# Substitutions in a minibinder against a GCN5-related N-acetyltransferase

The target was a GCN5-related N-acetyltransferase from *Microcella alkaliphila*.

Target sequence: MTYEVRTATAGDATVPTQRIAVAERDAEIIGFASSGPPLDESDRATGAGRQLYTLYVLAEHHGTGIGQQLLDAVVTDEDDTVRWVAKRNPRAQAFYRRNGFRFDGTVKPDDRVPTFLEARMVRIAE

Starting design: MSRKILLFEITAFDEDGEPIFYAGILVDEDGNFKLFVFPVDEDEDEVLDIEDLGYTDEEFMELLEKNPRNPVIKDDDGNVIAIIKAIIKN

Structure prediction before any mutation:
């Protein structure tokens, strides 16, 4: 394997609990992830202390373990974590399910595009 | 001294309001964009960059700076063709 995952400082020093991880291969960024405190009151009400904000890996690098390493860099076994996932994104849903996330039954339409549905998943720390 | 990393998400829609791709955008410490595009239908060809959304790099940065909260991209008829979420901006 010729890639490395590194952490990076978030752009806002007043939010010290944000975490960013970047995966690089040959000085090229091939993936990234970020997490931080839950953004909405309803997400905080789940009791989770963390939200996975983003996780992206270039398609040619899918299935190589990079997504798992990025996730682990921004979410620990001690974090109860929420993640919103598009309903029409089965690859992402499968990835999160393999990583212990489970749907909690909450689905919401986007305010601006009501046909766009997202479902909330939660991972409880063990 | 170094520039801070910025992160955005895009969802793009067809004429029926159904998503056609998702994208992550990272702006690195040097100000360079990296686009991570995932078509909803994996059988479709996709080669997408900022220009496929109708913007130069400079125009896209101006859009993000002038729209501090979750900008919306519309076609000439006023239909929403993409939504953008600012995830890490400062």
């Amino acid at each position: 394997m010729t890639y490395e995952v590194r952490t990076a400082t978030a752009g806002d020093a007043t939010v010290p609990t944000q975490r960013i991880a970047v995966a690089e291969r040959d000085a090229e960024i091939i993936g990234f992830a970020s997490s931080g405190p839950p953004l909405d009151e309803s997400d905080r009400a789940t009791g989770a202390g963390r939200q996975l904000y983003t996780l992206y890996v270039l398609a040619e690098h899918h299935g190589t373990g990079i997504g798992q390493q990025l996730l682990d860099a921004v979410v620990t076994d001690e974090d109860d974590t929420v993640r919103w996932v598009a309903k029409r994104n089965p690859r992402a849903q499968a990835f999160y399910r393999r990583n212990g996330f489970r749907f909690d039954g909450t689905v919401k339409p986007d305010d601006r595009v009501p046909t766009f549905l997202e479902a909330r998943m939660v991972r409880i720390a063990e | 001294m170094s520039r801070k990393i910025l992160l955005f998400e895009i969802t793009a829609f067809d004429e029926d309001g159904e998503p056609i791709f998702y994208a992550g955008i990272l702006v690195d410490e040097d100000g360079n964009f990296k686009l991570f595009v995932f078509p909803v239908d994996e059988d479709e060809d996709e080669v997408l960059d900022i220009e496929d959304l109708g913007y130069t790099d400079e125009e896209f940065m101006e859009l993000l700076e002038k729209n501090p909260r979750n900008p919306v991209i519309k076609d000439d008829d006023g239909n929403v063709i993409a939504i953008i979420k600012a995830i890490i901006k400062n």

Nothing was measured: all structures and effects on binding are a model's predictions.

## Contacts around target R88 and Y56

The first variant combined P19E and V40W, at loop residues resting on target R88, with V72Y, at a strand residue against target R112. Predicted binding was greatly reduced from that of the starting design, the initial template. No reliable pose emerged, so any crowding by the larger side chains remained conjecture.

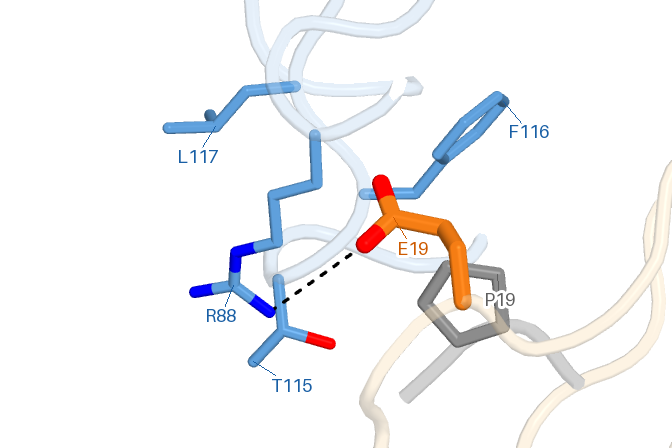
P19E near target R88, T115 and F116, with the old side chain gray, the new one orange and target residues blue. Each close-up shows one of several predicted models, with close polar atoms joined by dashes; the description keeps to bonds found in a majority of the models.

K4R, Y22H and I88M came next. Binder K4 had hydrogen-bonded to target G11, Y22 had lain against target A86, R88, N89 and F116, and I88 against target A10, Q18 and I20. The modelled interaction got weaker, and the binder's placement was uncertain. Histidine may have filled the tyrosine's broad site poorly.

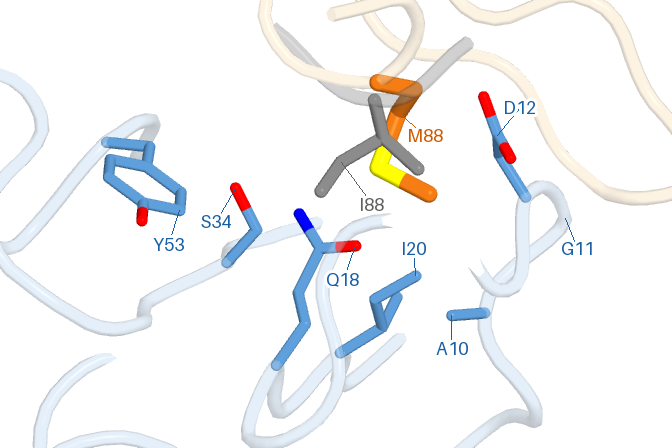
I88M near target A10, Q18 and I20.

T11L and F38L changed strand residues touching target F116 and target Y56, V57 and H62, respectively; P71V replaced a proline grazing target R112. Predicted affinity decreased. Binder L11 still met target F116, L38 retained only target Y56, and V71 had no lasting contact. Binder P19 and Y22 also let go of target R88, a possible cause.

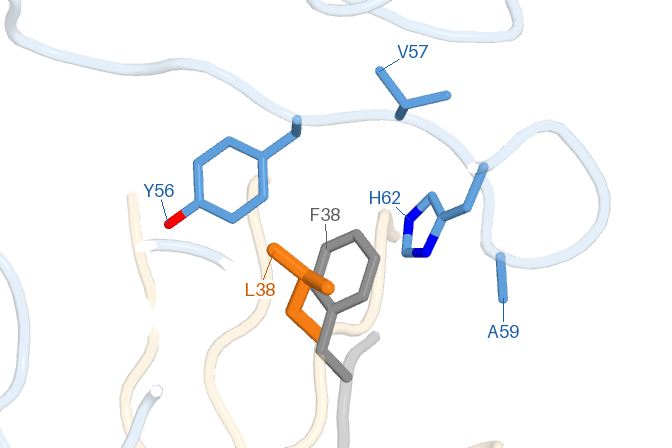
F38L beside target Y56, V57 and H62.

K4Y, E42I and V72M altered the binder's contact with target G11, its faint touch on target R91 and its packing against target R112. By the model, this variant was much less likely to bind. Without a dependable pose, the cause stayed unclear.

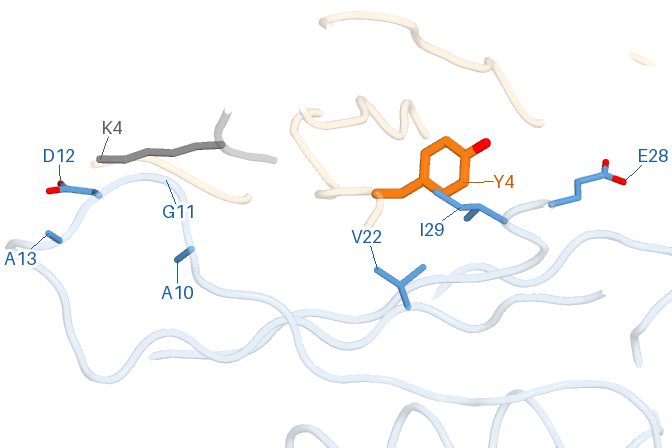
K4Y, overlaid on the template's pose, near target A10, G11 and D12.

Binder A23 and I25 only brushed target Y56 and F32, whereas F36 covered target I30–F32 and Y56–L58. With A23L, I25D and F36M, predicted affinity fell sharply and no pose was trustworthy. Losing the ring, or putting a charge on a hydrophobic strand, could have been responsible.

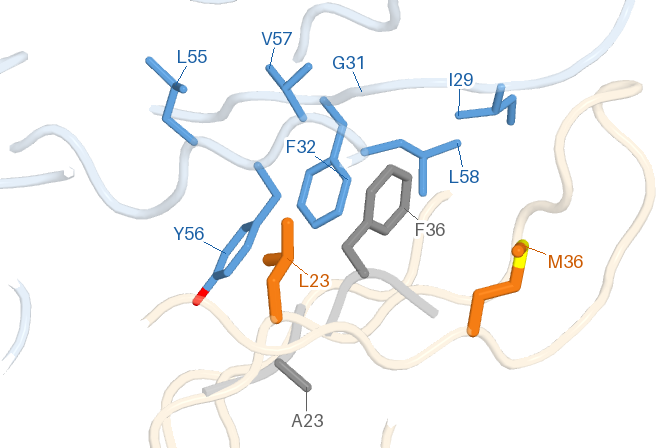
F36M and A23L, overlaid on the template's pose, near target F32, Y56 and L58.

## The acidic patch and the binder's terminal loops

F38E replaced the ring against target Y56, V57 and H62, K85R the lysine paired with target E118, and K89N a residue without steady contact. Predicted binding improved greatly, and all three substitutions entered the template. Binder R85 formed salt bridges with target D110 and E118, despite the like charge of target R112 nearby. E38 kept only target Y56, and N89 stayed free. Arginine's broad charged group plausibly suited the acidic pair, though its contribution was not isolated.

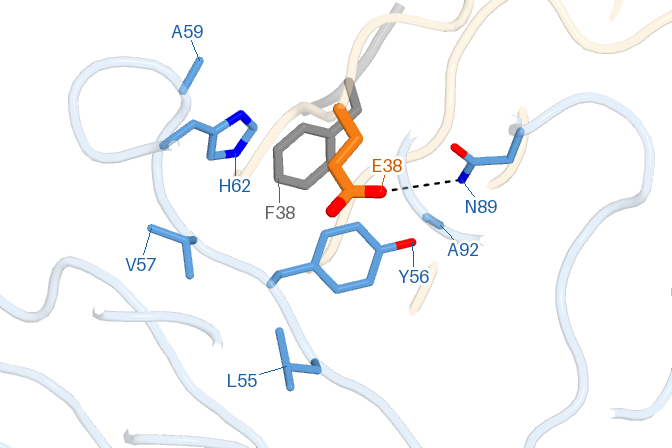
F38E beside target Y56, V57 and H62.

The following variant carried G17L, L26I and I88P. Binder G17 had a backbone hydrogen bond to target T115, L26 touched target I29 and F32, and I88 touched target Q18 and I20. The modelled interaction became much stronger, making this the template. L17 and I26 preserved their predecessors' contacts, while P88 lay against target V15, L39 and Y53. Binder K4 and I5 gained packing on target A10, G11 and A8. Proline may have stiffened its loop in a shape suited to that hydrophobic patch.

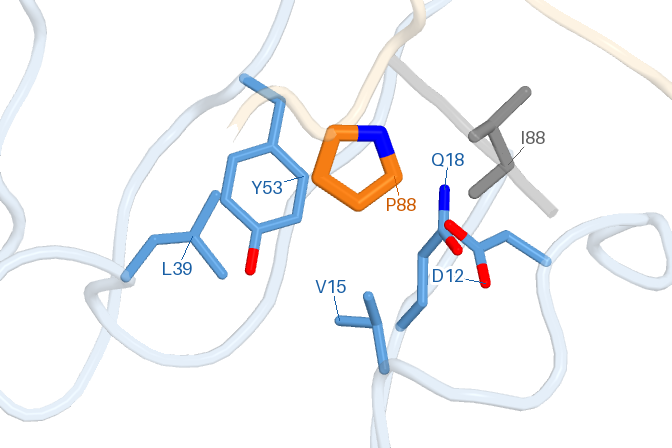
I88P, with the old binder overlaid on the new pose, near target V15, L39 and Y53.

## The edge along target D110–F116

L6Y, V80I and I84V changed residues that respectively touched target G11, skimmed target V113 and bonded through the backbone to target R112. Predicted binding was reduced. Binder I80 gained packing on target V113 and V84 kept the bond, but Y6 lost steady contact. The salt bridge from binder R69 to target D12 disappeared, as did the backbone bond from binder P71 to target R112.

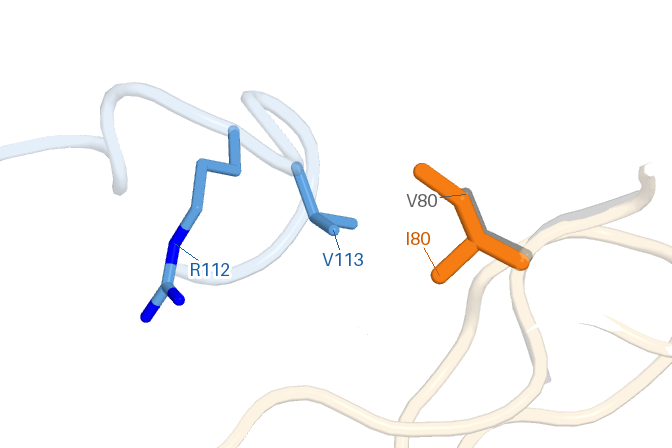
V80I beside target R112 and V113.

V80I and I84V, by target V113 and R112, were then paired with R3E, at a residue lacking stable contact. Predicted affinity decreased again. I80 and V84 behaved as before and E3 stayed free, while binder R69 again lost target D12, and binder V40 left target R88. The repeat suggested that the shared pair disturbed the fit, perhaps indirectly.

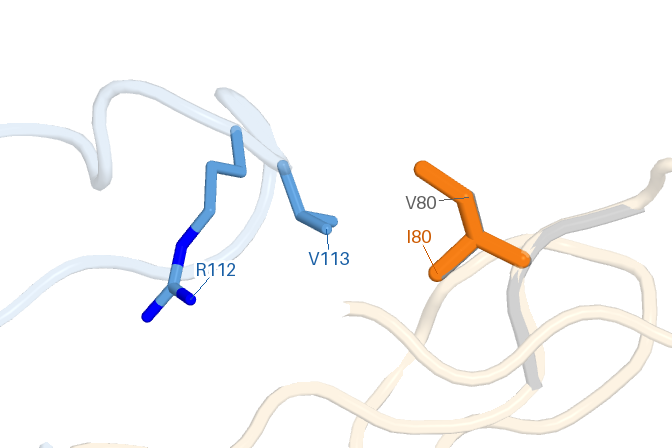
V80I next to target R112 and V113.

L7I, I83N and R85E altered strand residues contacting target I20 and F32, target R112 and F116, and target D110 and E118, respectively. The model made binding far less likely. Binder I7 added target T54, and N83 traded target F116 for a hydrogen bond to target D110. E85 lost both salt bridges and was probably repelled by the acidic pair.

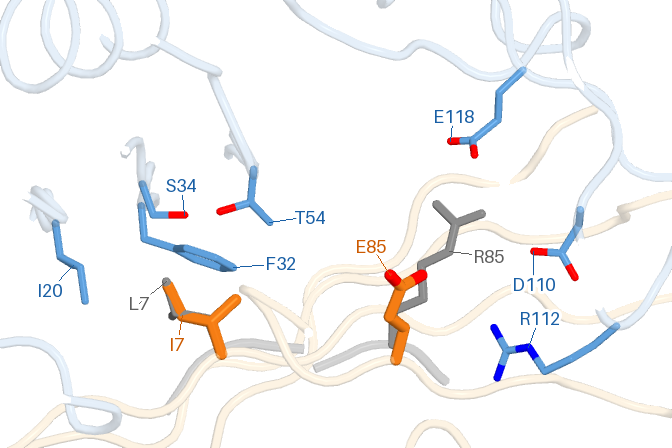
L7I and R85E with target I20, F32, D110 and E118.

I5V shortened a residue lying on target A8 and I20, with backbone bonds to target T9 and G11. It came with L35R, at the fringe of target L58, and R85Y, at the acidic pair. Predicted binding dropped steeply. Binder V5 retained only target I20, R35 remained marginal, and Y85 offered just a hydrogen bond to target D110. Both the lost backbone pairing and the lost charge may have mattered.

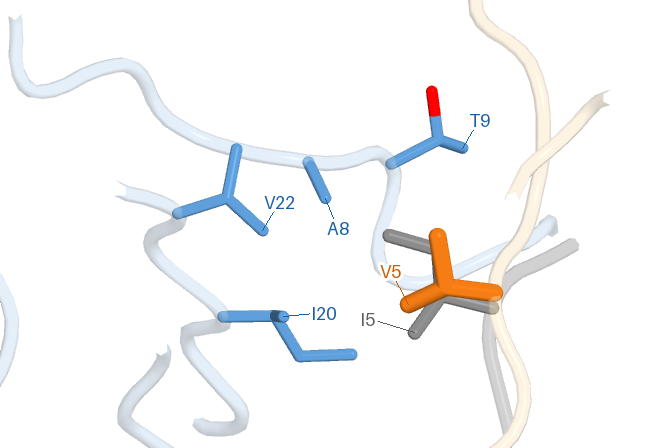
I5V near target A8, T9 and I20.

## The hydrophobic face and its borders

L7Y, I26L and F36L all changed residues on target F32; L7 also touched target I20, and the other two target I29. The modelled interaction was much weaker. Binder Y7 spread over more surface and hydrogen-bonded to target Q18, but L26 and L36 both lost target I29. Added contact at one site apparently did not offset a looser fit nearby.

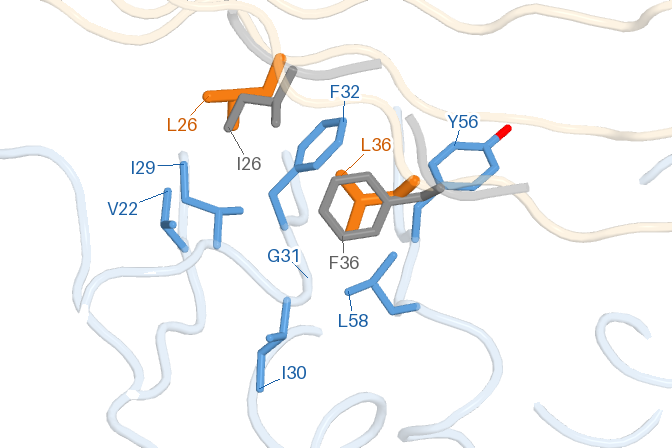
F36L and I26L around target I29, F32 and Y56.

Binder L17 and I84 made backbone bonds to target T115 and R112, and V40 rested on target R88. With L17F, V40K and I84K, predicted affinity decreased greatly. No credible pose was found, though lysines near those arginines might have been repelled.

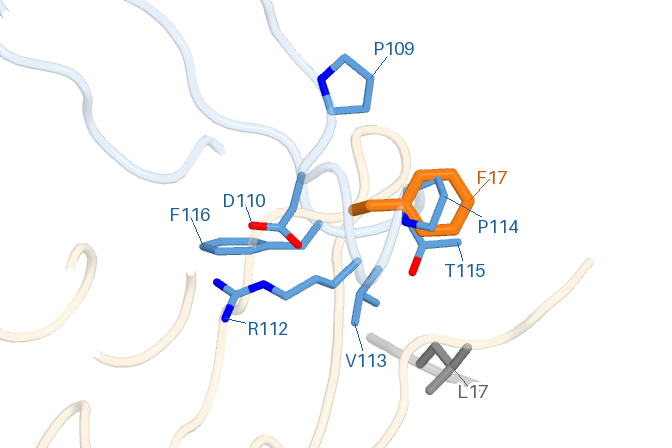
L17F, overlaid on the template's pose, near target V113, T115 and F116.

Next came L7I, by target I20 and F32; F36Y, over target I29–F32 and Y56–L58; and P88L, by target V15, L39 and Y53. This variant was far less likely to bind, by the model. Binder Y36 kept its packing and added a hydrogen bond to the backbone of target I29. However, I7 lost target I20, L88 moved onto it, and binder K4 and I5 lost contacts along target A8–A10. Removing the proline may have unsettled both terminal loops.

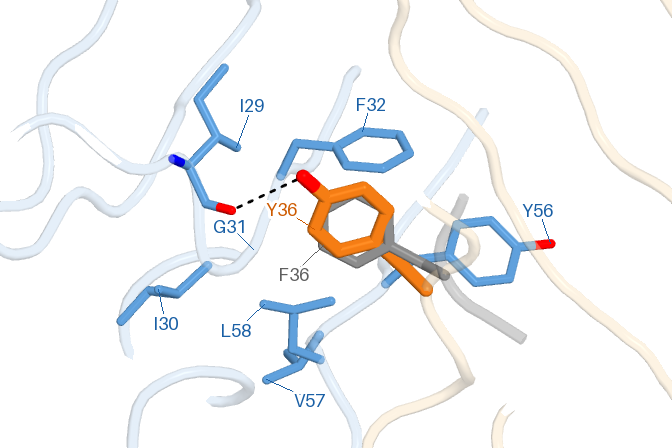
F36Y against target I29, F32 and Y56.

In the template, binder E38 touched target Y56 and H62 and had come to pair with target R91. E38F was combined with E42D, just within reach of target R91, and I87H, against target Y53 and T54. Predicted binding was greatly reduced. F38 packed on target Y56, A59 and H62, D42 took over the salt bridge, and H87 exchanged target T54 for a hydrogen bond to target S34. These local changes explained little, but binder K4 and I5 again lost packing.

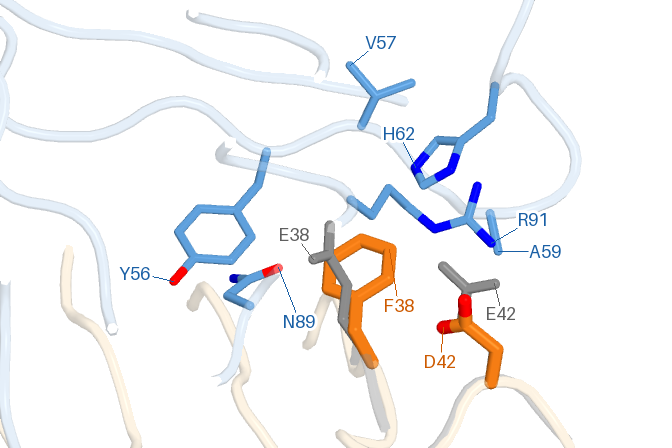
E38F and E42D near target Y56, H62 and R91.

P19K changed a residue barely reaching target R88 and F116, while E29Q and R85Q neutralized the partners of target R6 and of target D110 and E118. The modelled interaction weakened greatly, with no reliable pose. Lost charge pairing was a plausible reason.

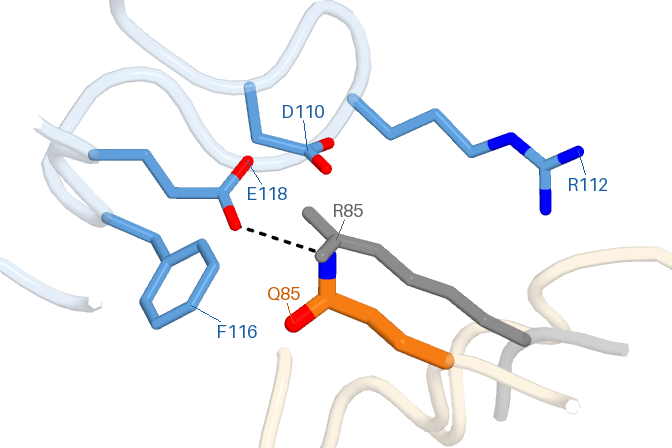
R85Q near target D110, R112 and E118.

## What the predictions favor

The best design carried G17L, L26I, F38E, K85R, I88P and K89N. Its modelled interface was confident, and it was predicted to bind far better than the start.

Final design: MSRKILLFEITAFDEDLEPIFYAGIIVDEDGNFKLFVEPVDEDEDEVLDIEDLGYTDEEFMELLEKNPRNPVIKDDDGNVIAIIRAIPNN

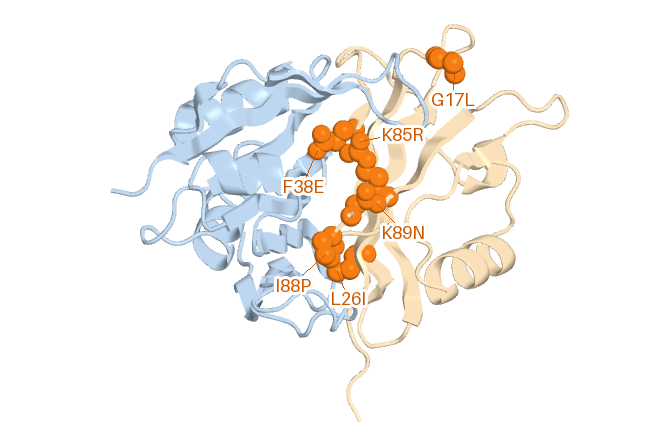
The final complex, with the target pale blue, the binder pale orange and changed side chains as orange spheres.

Because substitutions came in groups, preferences at single positions are inferences. The predictions favor hydrophobic binder residues L7, I26 and F36 around target F32, and Y22, F13 and I83 around target F116. They also favor I87 and a compact P88 by target Y53, with I5 holding its backbone against target T9 and G11.

Around that packing, the model prefers complementary charges: binder R85 for target D110 and E118, acidic E18, E29 and E38 for target R88, R6 and R91, and basic K34 and R69 for target E28 and D12.

The predictions argue against removing the positive charge at binder position 85, replacing the rings at 22, 36 and 88, or placing bulky or basic residues at 40. An extra hydrogen bond or wider packing did not rescue variants that lost established contacts elsewhere.